# Edits to a nanobody against PrtN

The target is the pyocin activator protein PrtN from Pseudomonas.

Target sequence: MREDIEIEALASELEDDLVDRYGLMLGSNALSRELGYASHEAFRKAKQRGRIEVPLFDVPNRRGSFALSKEVATWIAKQRLSLAKLPDGMQEEAQ

Starting nanobody, numbered sequentially along the chain: QVQLQESGGGLVQTGGSLRLSCKASGRTSNIPIMAWSRQAPGKQREFVASIKSRNDKTYYSGSVKGRFTVSRDNAKETVYLQMNDLKPEDSAVYYCAALGSSPGGTIRAYFYYWGRGTQVTVSS

Backbone model:
């Protein structure tokens, strides 16, 4: 399926990038930045309200929540590709 | 920052072959993905193929797999699309795209650069 393979292609590169930066999982500080929250506090409030769409888990004896790099990459790839197309004005005028 | 120029399009008969090129210029030092998409009149953009710079892994849509091959020359910042066994349904404007991340930025800061496209017309 074309849409699934395009997501897979982008998610694979995003996952490799996240793994280079953070390893196999992201803690709350990295996660808040990568998901685009203005602060860690904004992320915490979104988490308390159940608004974090990426699966979160706790690690024993470690503070905060974590997410797998693969799952963060996949979620971001889906968001990006839902918006990935030619610029609207250029599509109508230049193409 | 990045300019993409496609070439190699044209008119070809069913069963024929064409090779598209896309030359990247400007700030090209960090382009982890180069891709091809296509758009026929009245249809949505369709992913065709991509290649990762990290390990040259390739991805193909089901409609072109086995017939098309994407490759690249990193030293010259050029990506190619070899199109074999062309069919009328392959007729479209083919666009090159460059997808990358900003160094030091988050992965949400990916950016898209698109070429102007090159027309491929496959006649019966």

All structures and binding effects described here are computed predictions, not measurements.

Design 1. Arg108→Ser is expected to increase binding relative to the starting nanobody. In CDR3, Arg108 lies against target Glu34, Leu35 and Ile76 and hydrogen-bonds to the Glu34 backbone, whereas serine only grazes target Glu34, Ile76 and Arg80. Binder Glu46 also stops packing against target Arg2. These losses do not explain the gain, although a long, positive side chain may be awkward so near target Arg80. This design becomes the parent.

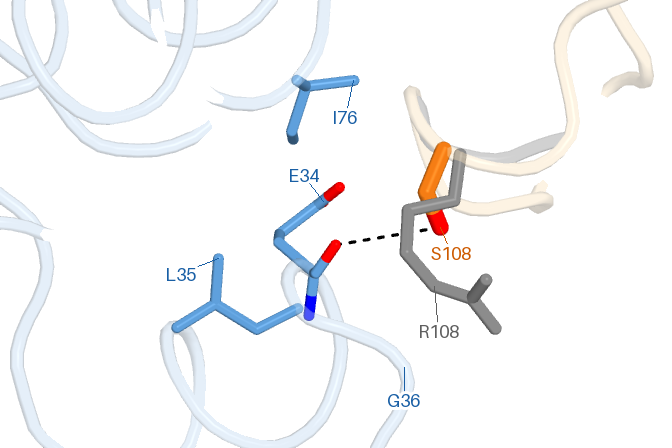
Arg108→Ser beside target Glu34, Leu35 and Ile76, with the old side chain in gray, the new one in orange and target residues in blue. The close-ups each come from a single predicted structure, whose polar contacts are dashed; the discussion ignores those that don't recur across predictions.

Design 2. Thr106→Ser + Phe111→Tyr + Tyr112→Lys is a large predicted setback for binding, and the complex cannot be modelled reliably. In the parent's CDR3, Thr106 rests against target Arg33 and Glu34, Phe111 brushes target Arg80 and Gln95, and Tyr112 covers target Leu10. Replacing an aromatic ring with a charge beside that leucine could be costly, but the edits are not tested separately. The parent is kept.

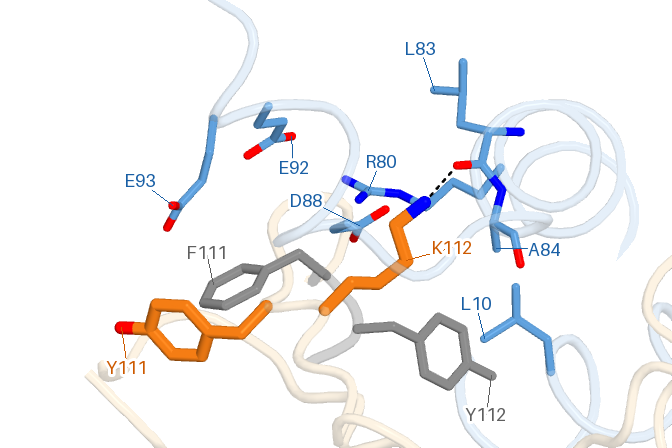
Tyr112→Lys and Phe111→Tyr, with target residues including Leu10 and Arg80.

Design 3. Modelling suggests that with Ser50→Trp the binder loses much of its affinity, and no dependable binding geometry emerges. Ser50, in CDR2, is just within reach of target Ala9. A bulky indole probably finds no room between the nanobody and the target helix, and the edit is dropped.

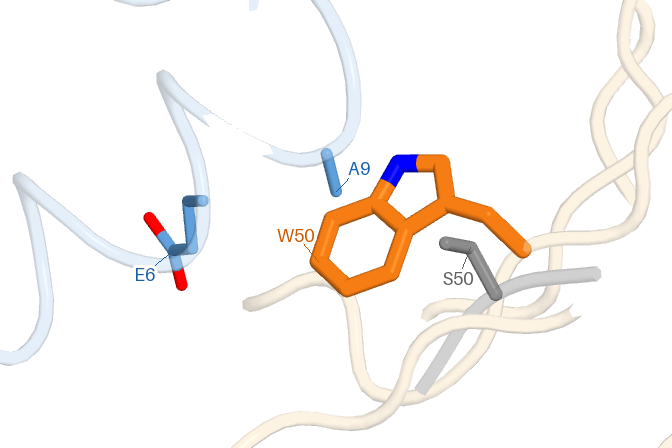
Ser50→Trp near target Glu6 and Ala9.

Design 4. For Phe111→Leu, the predicted verdict on binding is an improvement. Phenylalanine makes only glancing contact with target Arg80 and Gln95, and leucine only with Arg80. The larger differences lie elsewhere: binder Ser53 gains hydrogen bonds to target Glu13, binder Arg54 moves a salt bridge from target Glu13 to Asp17, and binder Ile107 leaves target Ile76. The benefit may therefore be indirect, through a small adjustment of the loops. This design becomes the parent.

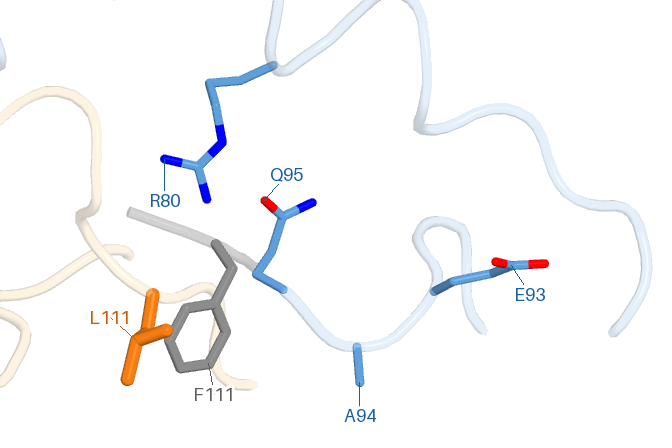
Phe111→Leu near target Arg80 and Gln95.

Design 5. The Ile107→Gln variant is predicted to be a far worse binder than the parent, with no trustworthy placement on the target. Ile107, in CDR3, nestles among target Leu14, Asp17, Leu18 and Arg21, and its backbone hydrogen-bonds to target Glu34. A polar amide is probably a poor substitute for a branched hydrocarbon against the leucines. Isoleucine stays.

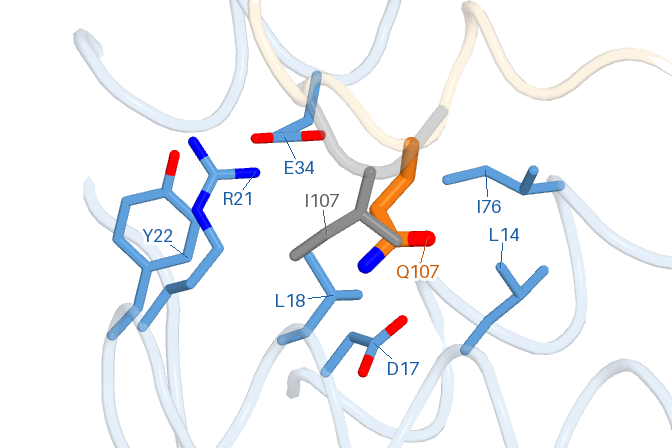
Ile107→Gln among target Leu14, Asp17, Leu18 and Arg21.

Design 6. With Tyr59→Val + Leu99→Val + Ser108→Tyr, binding is expected to fall far below that of the parent, and the model settles on no clear complex. Tyr59, in CDR2, lies across target Ile5, Glu8 and Ala9 and hydrogen-bonds to target Ser12, while Leu99, in CDR3, meets target Leu10. In this parent, Ser108 hydrogen-bonds to target Glu34 through both backbone and side chain. The valines may fall short of their partners and the tyrosine may crowd the loop, but the effects cannot be separated. None of the edits is retained.

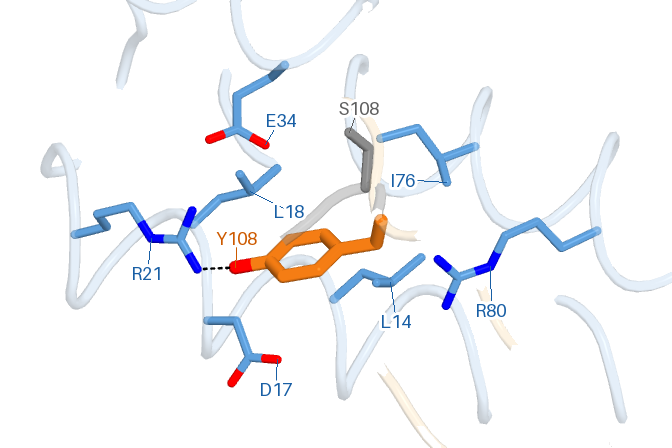
Ser108→Tyr, with target residues including Glu34, Ile76 and Arg80.

Design 7. Introduced into CDR1, Pro32→Lys is predicted to be roughly neutral for binding. Lysine preserves proline's contact with target Glu13 and adds a salt bridge to target Asp17. Binder Tyr110 gains a hydrogen bond to target Arg21 and binder Ile107 regains target Ile76, but binder Ser53 loses its hydrogen bonds to Glu13 and binder Lys52 its packing against target Ser12. The gains and losses appear to cancel, and the parent is unchanged.

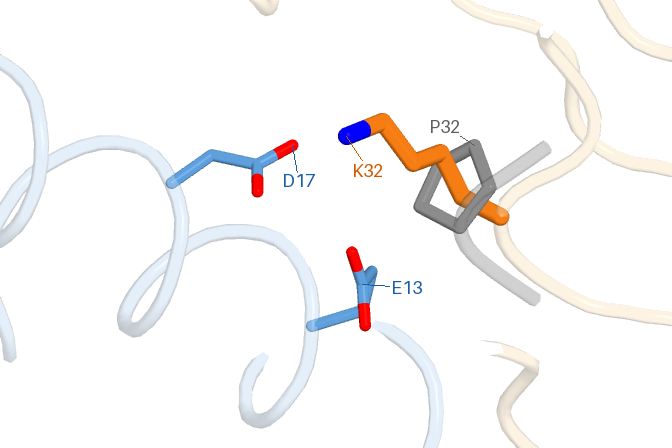
Pro32→Lys beside target Glu13 and Asp17.

Design 8. Modelling indicates that Ser108→Pro costs the binder much of its affinity. Proline still touches target Glu34 and forms a backbone hydrogen bond to target Arg80, but serine's hydrogen bonds to Glu34 disappear, as does its contact with target Ile76. Proline has neither a backbone NH nor a hydroxyl, and it restricts loop shape, which likely explains the loss. Serine is kept.

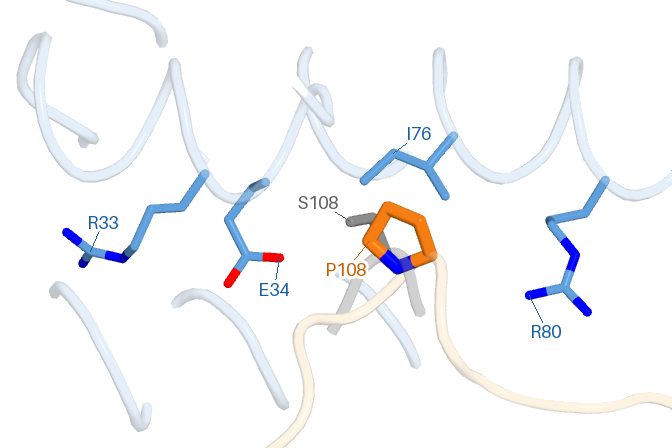
Ser108→Pro with target Arg33, Glu34, Ile76 and Arg80.

Design 9. For Ile33→Arg + Tyr59→Trp + Leu111→Glu, the computed verdict is weaker binding, and the nanobody shifts on the target. Arg33, in CDR1, gives up isoleucine's contact with target Leu10 and forms salt bridges to target Glu13 and Asp17. Trp59 keeps the hydrogen bond to target Ser12 but moves from target Ile5, Glu8 and Ala9 to Ser12, Glu13 and Asp16. Glu111, like leucine, only skims target Arg80. Binder Arg45, Phe47 and Arg54 lose their contacts with target Glu6, Ile5 and Asp17, respectively. The new charge pairs apparently do not offset the displaced contacts, though no single edit can be blamed. The parent stands.

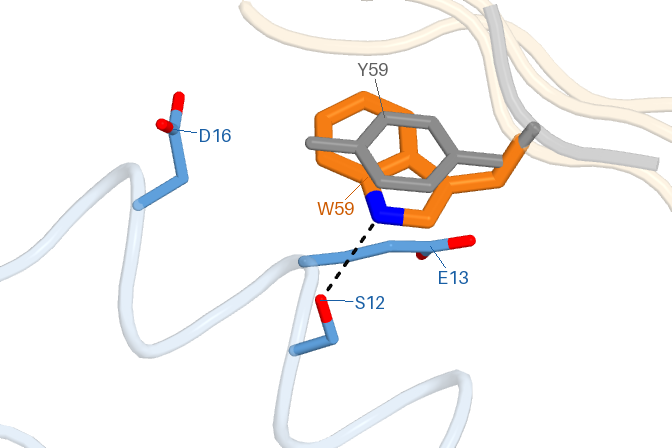
Tyr59→Trp with target Ser12, Glu13 and Asp16, the old binder laid onto the new pose.

Design 10. The Ser53→Asn + Tyr59→Met + Gly105→Asn variant is predicted to bind far less well than the parent, and its position on the target is unresolved. The edits remove the CDR2 serine that hydrogen-bonds to target Glu13, the ring lying over target Ile5 and Ala9, and the CDR3 glycine whose backbone bonds to target Arg21. Glycine may permit a turn that other residues strain, but any of these changes could be responsible. The design is set aside.

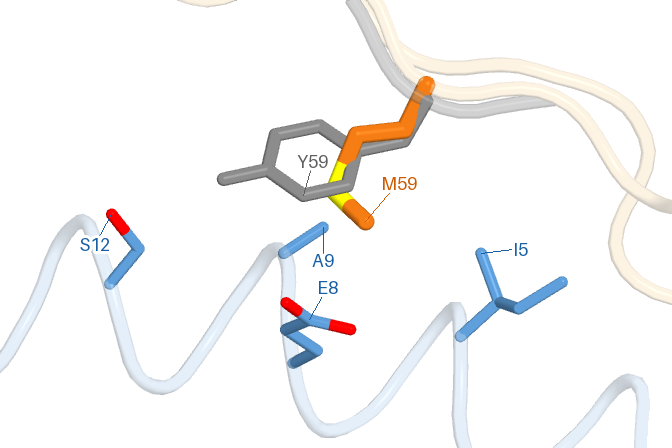
Tyr59→Met over target Ile5, Glu8, Ala9 and Ser12.

Design 11. With Leu111→Gly, binding is expected to stay about level with the parent. Both residues are in only marginal contact with target Arg80, and nothing else at the interface changes. The leucine side chain thus seems to contribute little, suggesting that the gain in design 4 comes from removing phenylalanine. The parent retains Leu111.

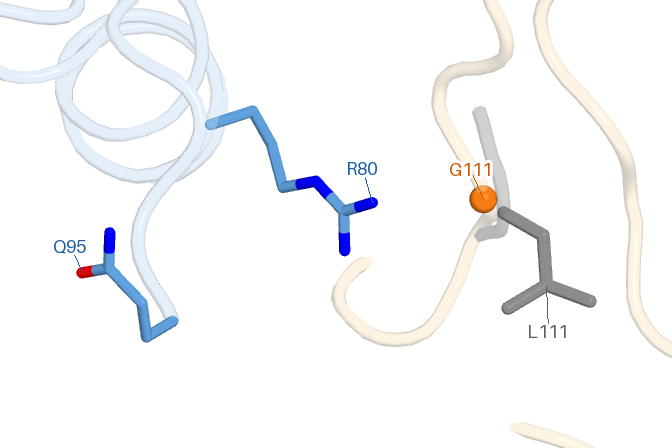
Leu111→Gly near target Arg80 and Gln95.

Design 12. In CDR2, Ser53→Leu + Arg54→Lys + Tyr59→Asn is a major predicted setback, leaving no credible model of the complex. The parent's Arg54 forms salt bridges with target Asp16, Asp17 and Asp20. Lysine keeps the charge but lacks the broad guanidinium group that can span several carboxylates. The Ser53 hydroxyl near target Glu13 and the Tyr59 ring near target Ile5 go at the same time, so the cause is uncertain. The edits are discarded.

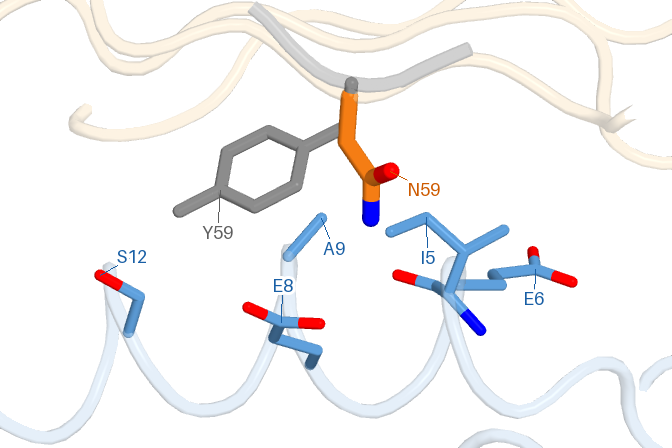
Tyr59→Asn with target Ile5, Glu8, Ala9 and Ser12, the variant laid onto the earlier design's pose.

Design 13. Modelling suggests that with Ser53→Trp + Ile107→Val + Tyr110→Phe the binder gains affinity. Trp53 keeps the backbone hydrogen bond to target Glu13 but loses serine's side-chain bond. Val107 no longer reaches target Arg21, yet holds target Leu14, Asp17 and Leu18 and the backbone bond to Glu34. In CDR3, Phe110 gives up tyrosine's hydrogen bond to target Asp17 and extends its packing from target Leu14 to Leu10, Ile76 and Arg80, keeping its backbone bond to Arg80. Elsewhere, binder Glu46 and Ser61 engage target Arg2 and binder Leu99 reaches Glu13, while binder Ile33 leaves Leu10 and Glu13 and binder Arg54 leaves Asp17. Better burial of the ring is a plausible cause, but no edit is isolated. This design becomes the parent.

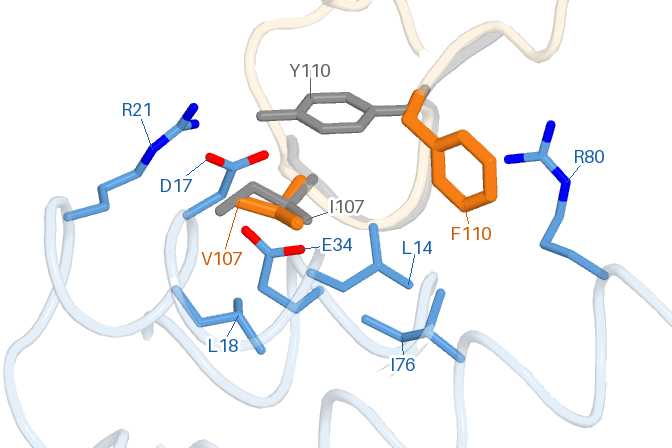
Ile107→Val and Tyr110→Phe, with target residues including Leu14, Leu18, Ile76 and Arg80.

Design 14. For Phe110→Ser, the predicted verdict is much weaker binding. Serine keeps the backbone hydrogen bond to target Arg80 but loses the ring's packing against target Leu10, Leu14, Ile76 and Arg80. The nanobody shifts, and binder Glu46 and Ser61 let go of target Arg2. New contacts, including binder Leu99 with target Leu14 and binder Ser101 with target Arg21, apparently cannot make up for the vacated hydrophobic site. Phenylalanine stays.

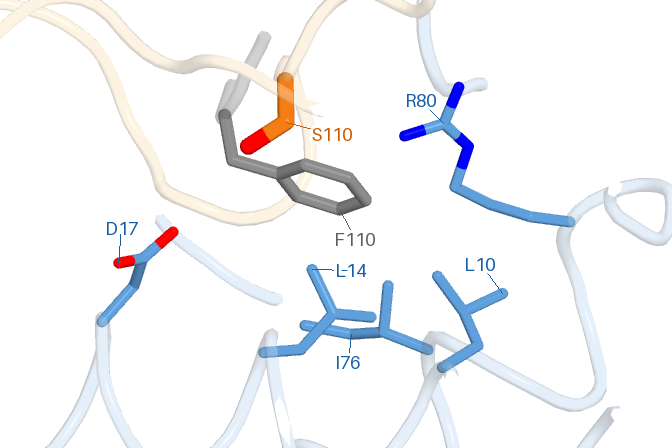
Phe110→Ser among target Leu10, Leu14, Ile76 and Arg80.

Design 15. The Trp53→Asp + Tyr59→Asn + Gly105→Phe variant is expected to be a far poorer binder than the parent, and no convincing complex is obtained. Asp53 would put a negative charge near target Glu13, Asn59 removes the ring from target Ile5, Glu8 and Ala9, and Phe105 adds bulk where the binder backbone meets target Arg21. Each could contribute, and none is carried forward.

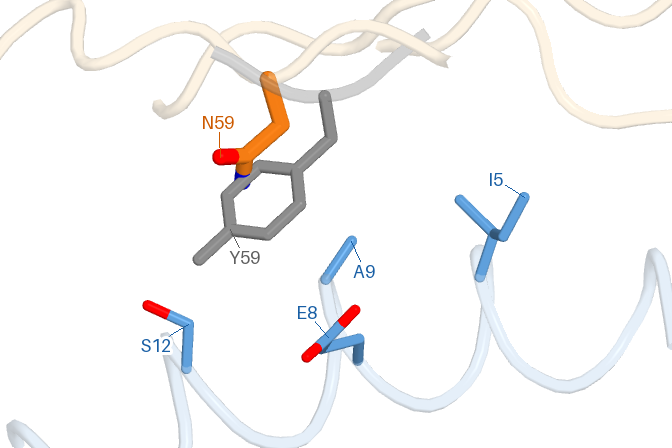
Tyr59→Asn beside target Ile5, Glu8, Ala9 and Ser12.

Design 16. With Val107→Gly, binding is expected to drop sharply, and the nanobody has no well-defined place on the target. Glycine removes the side chain that meets target Leu14, Asp17 and Leu18, and may loosen the backbone that bonds to target Glu34. Together with design 5, this points to a need for a hydrophobic side chain here. The parent is kept.

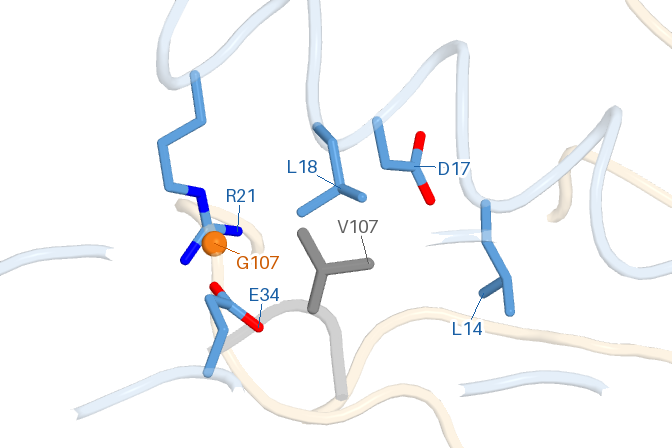
Val107→Gly with target Leu14, Asp17, Leu18 and Glu34, the variant laid onto the earlier design's pose.

The best design overall is design 13, which carries Ser53→Trp + Ile107→Val + Arg108→Ser + Tyr110→Phe + Phe111→Leu. It is predicted to bind far better than the starting nanobody, and its interface is modelled with confidence.

Final sequence: QVQLQESGGGLVQTGGSLRLSCKASGRTSNIPIMAWSRQAPGKQREFVASIKWRNDKTYYSGSVKGRFTVSRDNAKETVYLQMNDLKPEDSAVYYCAALGSSPGGTVSAFLYYWGRGTQVTVSS

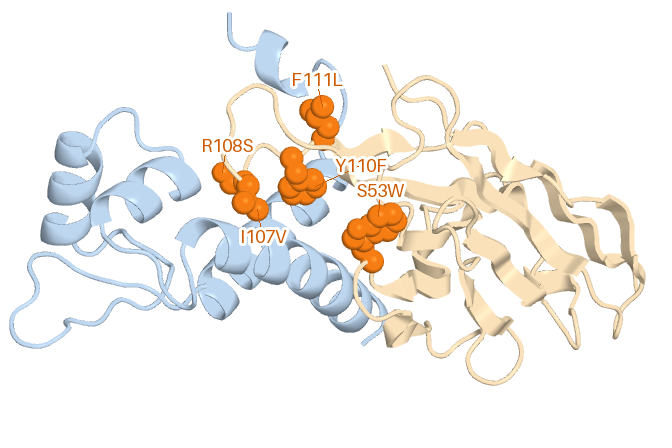
The whole final complex, with the target in pale blue, the binder in pale orange and side chains that differ from the start as orange spheres.

Against this target, the predictions favor a CDR3 that covers the hydrophobic surface formed by target Leu10, Leu14, Leu18 and Ile76. The clearest preferences are for a branched aliphatic residue at binder position 107, an aromatic ring at 110, and a small, hydrogen-bonding serine at 108 beside target Glu34. Binder position 111 does as well with glycine as with leucine.

Around this core, the favored models pair binder Lys52 and Arg54 with the target's acidic Asp16 and Asp20, and framework Arg45 and Glu46 with target Glu6 and Arg2. Binder Phe47 and Tyr59 cover the helix near target Ile5. Every design that replaces Tyr59 or Gly105 fares worse, but always alongside other edits, so keeping them is a precaution.

The predictions disfavor bulk at binder position 50, glutamine or glycine at 107, proline at 108 and loss of the ring at 110. Extra positive charge in CDR1 brings no predicted gain in the designs tried, even where it forms new salt bridges.